# Tuning a minibinder against a bacterial uracil-DNA glycosylase-like protein

The starting design was a helical minibinder of 63 residues, modelled against a bacterial protein containing a uracil-DNA glycosylase-like domain. All structures and effects on binding described here are a prediction model's presumably reasonable guesses, and none was measured.

Target sequence: MLIFKPMLPDLLAPNLKLVFCGTAASEQSALKQAYYAGPGNKFYKALYAAGLTPHLLTPPEYPTLLNYGIGLTDLVKGRSGMDNTLRREHYDATSVRQKIEYYQPCILCFNGKQAARMFMGLSSTTVITYGLQDFVIGNTKVFIAPSTSGAANGAWDMEWWLGLGRIVE

Starting binder: MSPYEAIVAAQREAFRAIIDDDRRAMRRLLRRVERAYRRAGDDLVRKKWSLLVNRLRDALREQ

Structure prediction before any mutation:
């Protein structure tokens, strides 16, 4: 009998151009066993519109991202849900840091400020700006993009996703 | 406008059309981008236009 909740495995390999890190899989993503599968999530459209993938992928096609040099992980692997239901103890920034140091992608991109905040251990009042950050993890550059979830998106926020595409080119 | 500025402007317009799923805007833009591709004299410029042509064509094909 299986006793664990549905989890999304990391999508990681050596020599990736870009790894995305979010907070945790949504309940729909966990149910469907596909990253960013919640209703209204613009992740696959944003990747495609930014030129990061050559085709518009559906969520079940997410393993194909490795063929385009793109990996996926999350800060929370033991549960799913909305960010406001998660506590500090659920985030495993050390594990993500170790994975980035091991795989050495060119860029680590946080999908949203909350993921970046939890990774860096910053207080809720610390100002975080989108874009390329002034620090690295080993040789990996760090970028923060607006969250692609439906609750967080605005039309002008998508300029950061286009900028990410230009940096990766 | 320089060819590179024109490419950036078209990339921004394409991004908006794709995010908004505005297929009429995608079709109008595709015609303009195809003309720019055919007229490009520089190989790097032509390649950037061709990537955008392919992106718009793929987006329209998803229906």
């Amino acid at each position: 009998m299986l006793i664990f909740k549905p989890m999304l495995p990391d999508l990681l390999a050596p020599n990736l151009k870009l790894v995305f890190c979010g907070t945790a899989a949504s309940e729909q993503s966990a149910l469907k066993q596909a990253y960013y599968a919640g209703p209204g999530n613009k992740f696959y459209k944003a990747l495609y519109a930014a030129g990061l993938t050559p085709h518009l992928l559906t969520p079940p096609e997410y393993p194909t991202l490795l063929n385009y040099g793109i990996g996926l992980t999350d800060l929370v692997k033991g549960r799913s849900g909305m960010d406001n239901t998660l506590r500090r103890e659920h985030y495993d920034a050390t594990s993500v840091r170790q994975k980035i140091e091991y795989y050495q992608p060119c860029i680590l991109c946080f999908n949203g400020k909350q993921a970046a905040r939890m990774f860096m251990g910053l207080s809720s009042t610390t100002v975080i700006t989108y874009g390329l950050q002034d620090f690295v993890i080993g040789n990996t550059k760090v970028f923060i993009a607006p969250s692609t979830s439906g609750a967080a998106n605005g039309a002008w926020d998508m300029e950061w996703w286009l900028g990410l595409g230009r940096i990766v080119e | 406008m320089s060819p590179y500025e024109a490419i950036v402007a078209a990339q921004r317009e394409a991004f908006r059309a794709i995010i908004d799923d505005d297929r009429r805007a995608m079709r109008r833009l595709l015609r303009r981008v195809e003309r720019a591709y055919r007229r490009a004299g520089d190989d790097l410029v032509r390649k950037k236009w061709s990537l955008l042509v392919n992106r718009l064509r793929d987006a329209l094909r998803e229906q």

On binder helix 1, F15 sat in a hydrophobic patch formed by target A49, A50, M158, W161 and L162. Binder I18 touched target A49, I19 lay against K42, K45 and A46, and R16 rested on A155. Binder R12 formed a salt bridge with target E159, although it also came near the positively charged R166. On helix 3, R55 and A59 hydrogen-bonded through their backbones to target Y48, and E62 touched target L56.

Each mutant was compared with its parent, the best design up to that point.

## Helix 1 and the hydrophobic patch

The first mutant combined R to E at position 12 with R to Y at position 16. The predicted effect was negative. The model could not place this mutant reliably, so its contacts were unknown. Glutamate would have replaced the salt bridge to target E159 with two facing negative charges, a plausible cost, but the tyrosine replacing R16 beside target A155 may also have contributed.

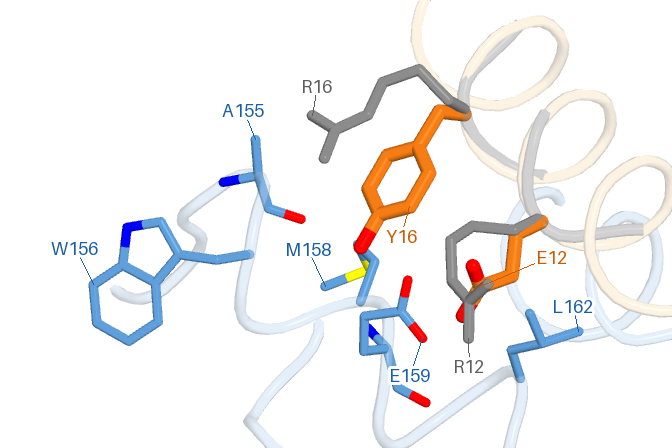
R12E and R16Y laid onto the parent's pose near target A155, M158, E159 and L162, with old side chains in gray, new ones in orange and target residues in blue. Each close-up shows one of several predicted models, with close polar atoms joined by dashes; the description keeps to bonds found in a majority of the models.

Changing F to Y at position 15 was disfavored by the calculation. No dependable binding pose emerged. Tyrosine adds only a hydroxyl, but the phenylalanine lay among nonpolar side chains such as target M158 and L162, where that group may have found neither room nor a hydrogen-bond partner.

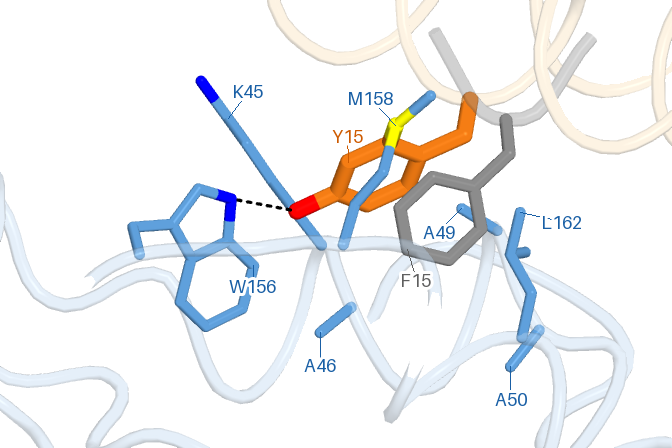
F15Y among target A46, A49, A50, M158 and L162.

## Helix 3 beside target Y48

For A to K at position 59, the predicted effect was negative. The alanine's backbone had bonded to target Y48, whereas the mutant's placement was uncertain. A long, charged side chain probably fitted poorly where the main chain came so close to the target.

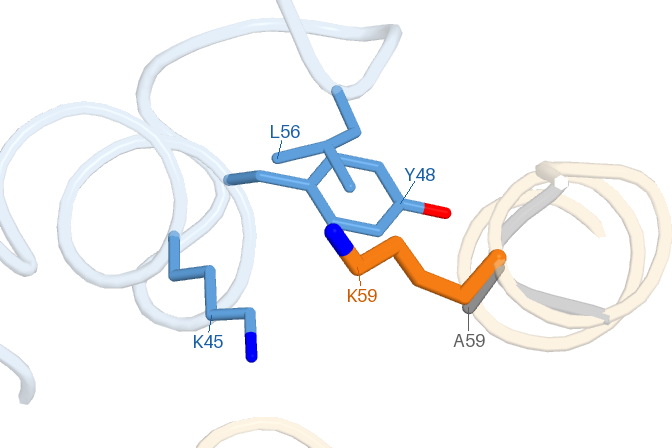
A59K laid onto the parent's pose near target K45, Y48 and L56.

The calculation strongly favored D to Y at position 58. The aspartate had only grazed target Y48, P54 and H55, while the tyrosine packed against Y48, H55 and L56. A broad aromatic ring presumably covered these side chains better than a short carboxylate could. Elsewhere, binder Q11 gained a hydrogen bond to target R166, and binder E62 lost its contact with target L56. This mutant became the parent.

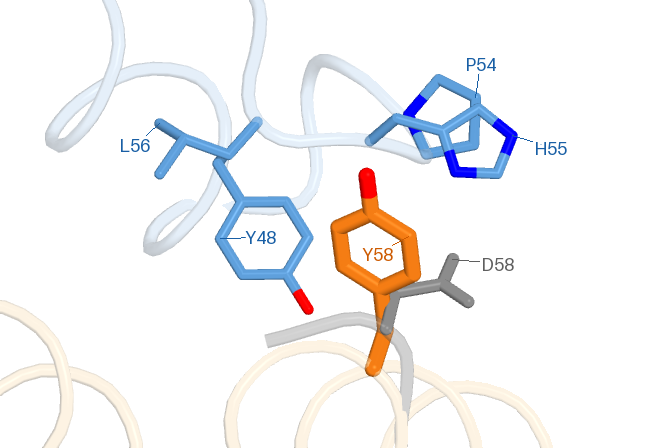
D58Y beside target Y48, P54, H55 and L56.

## The ends of helix 1 and the adjoining loop

Next, V to L at position 8 was paired with I to M at position 19, and the predicted effect was strongly positive. Like the valine, L8 packed on target R166 and bonded to it through the backbone. In this parent, I19 had touched target K45, A49 and A155, whereas M19 lay along K42, K45, A46 and A49. Binder R16 also lost its contact with A155.

Flexible methionine may suit a surface made of alanines and the hydrocarbon stems of lysines, although the gain could not be assigned to either mutation alone. Both were carried forward.

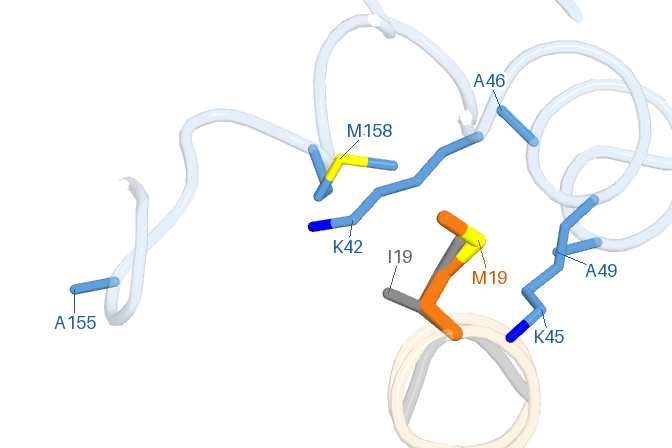
I19M near target K42, K45, A46, A49 and A155.

Replacing D with Q at position 21, in the loop after helix 1, was heavily disfavored. The aspartate had formed a salt bridge with target K45, which the neutral glutamine hardly reached. Contacts also shifted along helix 1, but losing the charge pair was the simplest explanation.

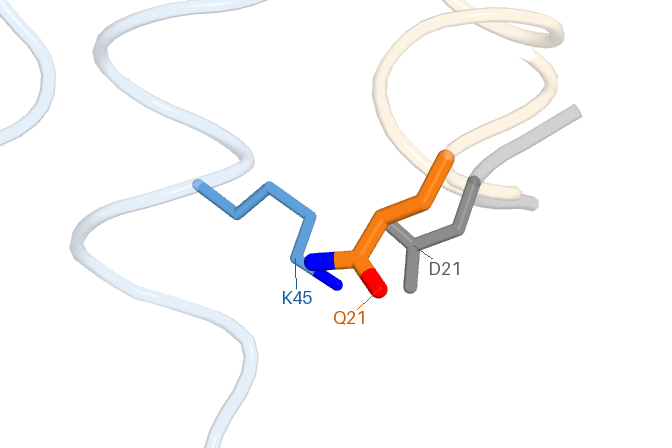
D21Q beside target K45.

## Helix 3, the flanks of the patch and outlying positions

R to S at position 55 had a large negative predicted effect. Besides its backbone bond, the arginine had packed on target Y48 and hydrogen-bonded to the backbone of A49. The mutant had no convincing pose, perhaps because serine was too short to supply either side-chain interaction.

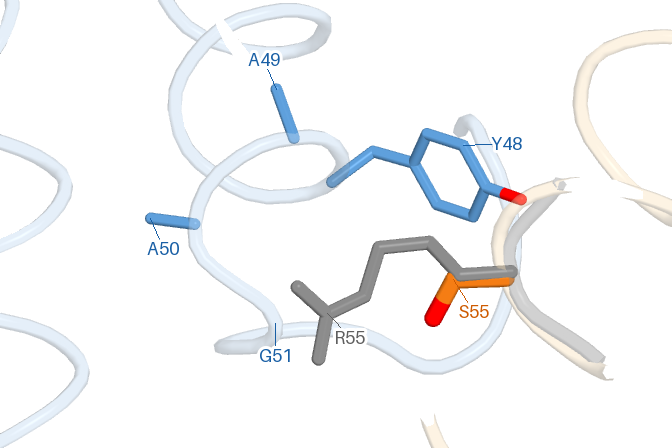
R55S laid onto the parent's pose near target Y48, A49, A50 and G51.

Together, L to N at position 8 and M to R at position 19 were strongly disfavored by the calculation. The model could not settle on a complex. Asparagine offered less nonpolar surface to target R166, and arginine would have brought positive charge toward target K42 and K45. Either mutation, or both, could have been responsible.

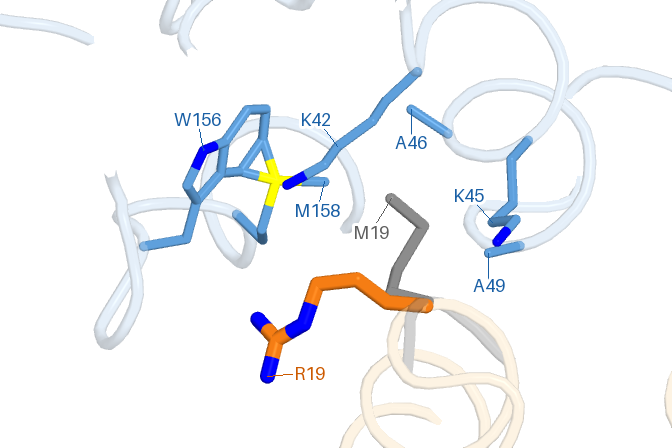
M19R laid onto the parent's pose near target K42, K45, A46 and A49.

With G to T at position 41 and L to E at position 44, the predicted effect was roughly neutral. Neither the loop position 41 nor position 44 on helix 3 held a lasting target contact before or after. The parent was retained.

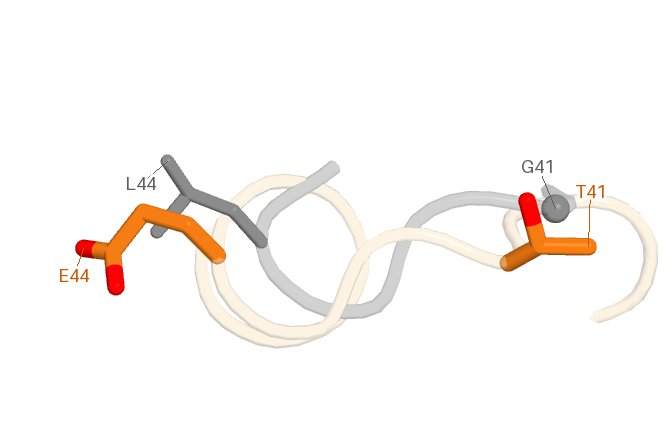
G41T and L44E, with no target residue close enough to draw.

The calculation strongly disfavored L to F at binder position 56. Neither side chain consistently touched the target, so direct contacts did not explain the result. On helix 1, Q11 lost target L162, while R12 picked up L162 and R16 picked up M158. The larger ring may have disturbed the binder's own packing.

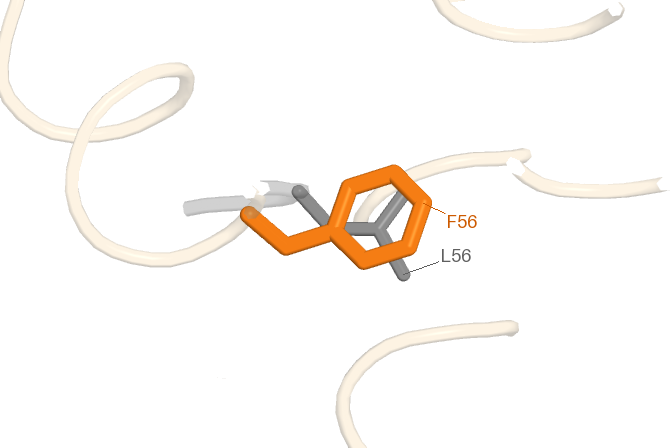
Binder L56F, with no target residue within drawing range.

## Side-chain shape along helix 1

The predicted effect of L to I at position 8 was negative. Isoleucine only brushed target R166, losing leucine's packing and backbone bond, and binder Q11 lost its contact with target L162. Because the two residues are isomers, shape was the likely cause: leucine branches farther from the backbone and may reach R166 more easily.

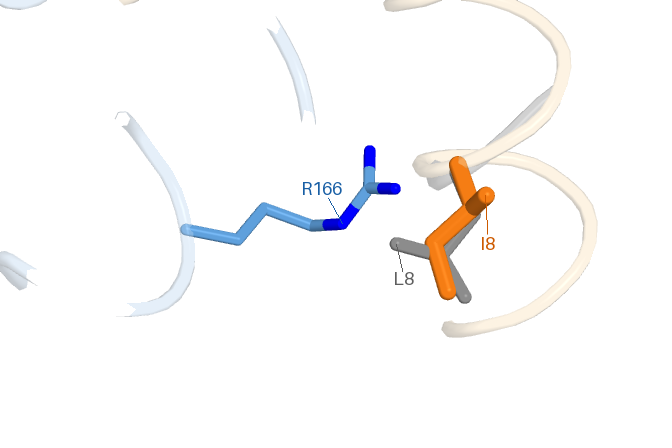
L8I beside target R166.

M to H at position 19 was sharply disfavored, leaving no trustworthy pose. Methionine had stretched across target K42, K45, A46 and A49, a surface that a rigid, polar ring probably could not follow as well.

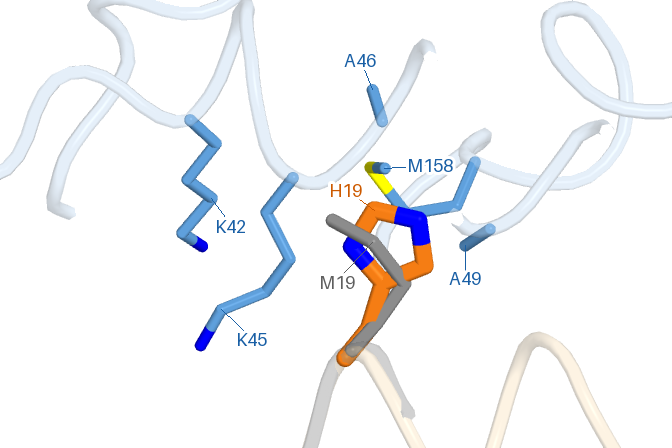
M19H laid onto the parent's pose near target K42, K45, A46 and A49.

For F to W at position 15, the predicted effect was strongly negative. Tryptophan kept most of phenylalanine's partners, adding target A46 and W156 and dropping E159. However, binder L8 lost its backbone bond to target R166 and Q11 lost L162, while R12 gained M158. The bigger ring seemed to shift helix 1. Taken with the tyrosine mutant, this suggested that the patch had little room for anything beyond phenylalanine.

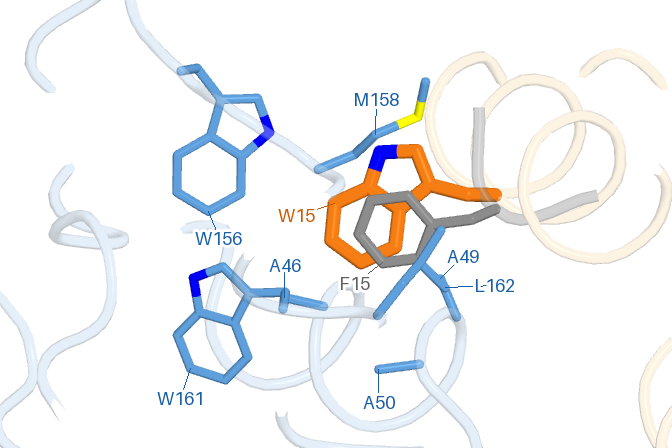
F15W among target A46, A49, A50, W156, M158, W161 and L162.

## The target-facing sides of helices 1 and 3

A to G at position 59 was favored by the calculation. Glycine gave up the packing that alanine made on target Y48 in this parent, but kept the backbone bond. Binder Y58 gained a hydrogen bond to the backbone of target L56, while Q11 lost its contact with L162. Removing the methyl group may have let helix 3 settle closer, consistent with the earlier lysine result. This mutant became the parent.

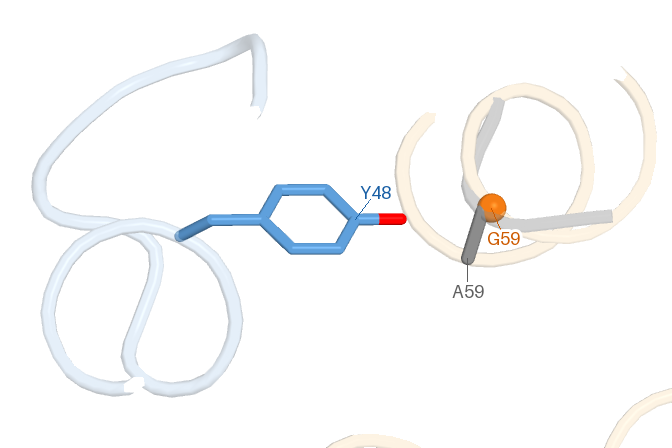
A59G beside target Y48.

Changing A to Q at position 9 made essentially no predicted difference. Neither residue engaged the target steadily, although binder Q11 regained its contact with target L162. The mutation was not kept.

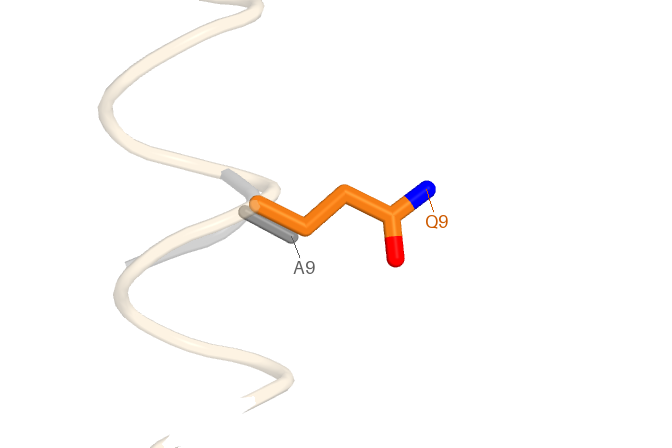
A9Q, with no target residue near enough to show.

Combining R to F at position 16 with G to A at position 59 had a negative predicted effect. In this parent, R16 formed a salt bridge with target E159, which phenylalanine traded for packing on A155 and E159. The restored alanine packed on target Y48 again, and binder Y58 lost its bond to the backbone of target L56. Binder R12 no longer lay close to target R166. Since alanine had already fared worse than glycine, the role of F16 remained unclear.

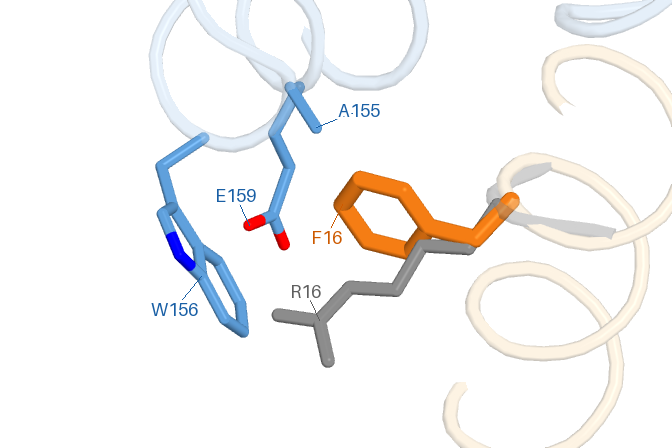
R16F near target A155, W156 and E159.

## The resulting interface

The best design carried V8L, I19M, D58Y and A59G. The calculation strongly favored it over the start and modelled its interface with confidence.

Final binder: MSPYEAILAAQREAFRAIMDDDRRAMRRLLRRVERAYRRAGDDLVRKKWSLLVNRLRYGLREQ

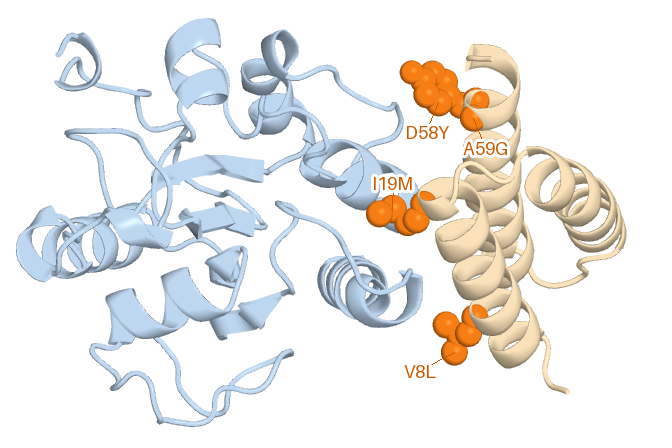
The whole final complex, with the target in pale blue, the binder in pale orange and side chains that differ from the start as orange spheres.

The predictions favored a binder with phenylalanine at position 15, filling the patch around target A49, M158 and L162, in preference to tyrosine or tryptophan. On either side, they favored leucine at 8 against target R166 and a flexible, nonpolar methionine at 19 along target K42 to A49. Around target Y48, the preferred set was a long arginine at 55, an aromatic tyrosine at 58 and a minimal glycine at 59.

The best model also matched charges, with binder D21 facing target K45 and binder R12 and R16 facing target E159, although neither arginine was tested alone. The calculations argued against neutralizing position 21, shortening 55, adding bulk at 59, or placing isoleucine at 8 or histidine at 19. Away from direct contact, they tolerated the mutations tried at 9, 41 and 44, but favored keeping leucine at binder position 56.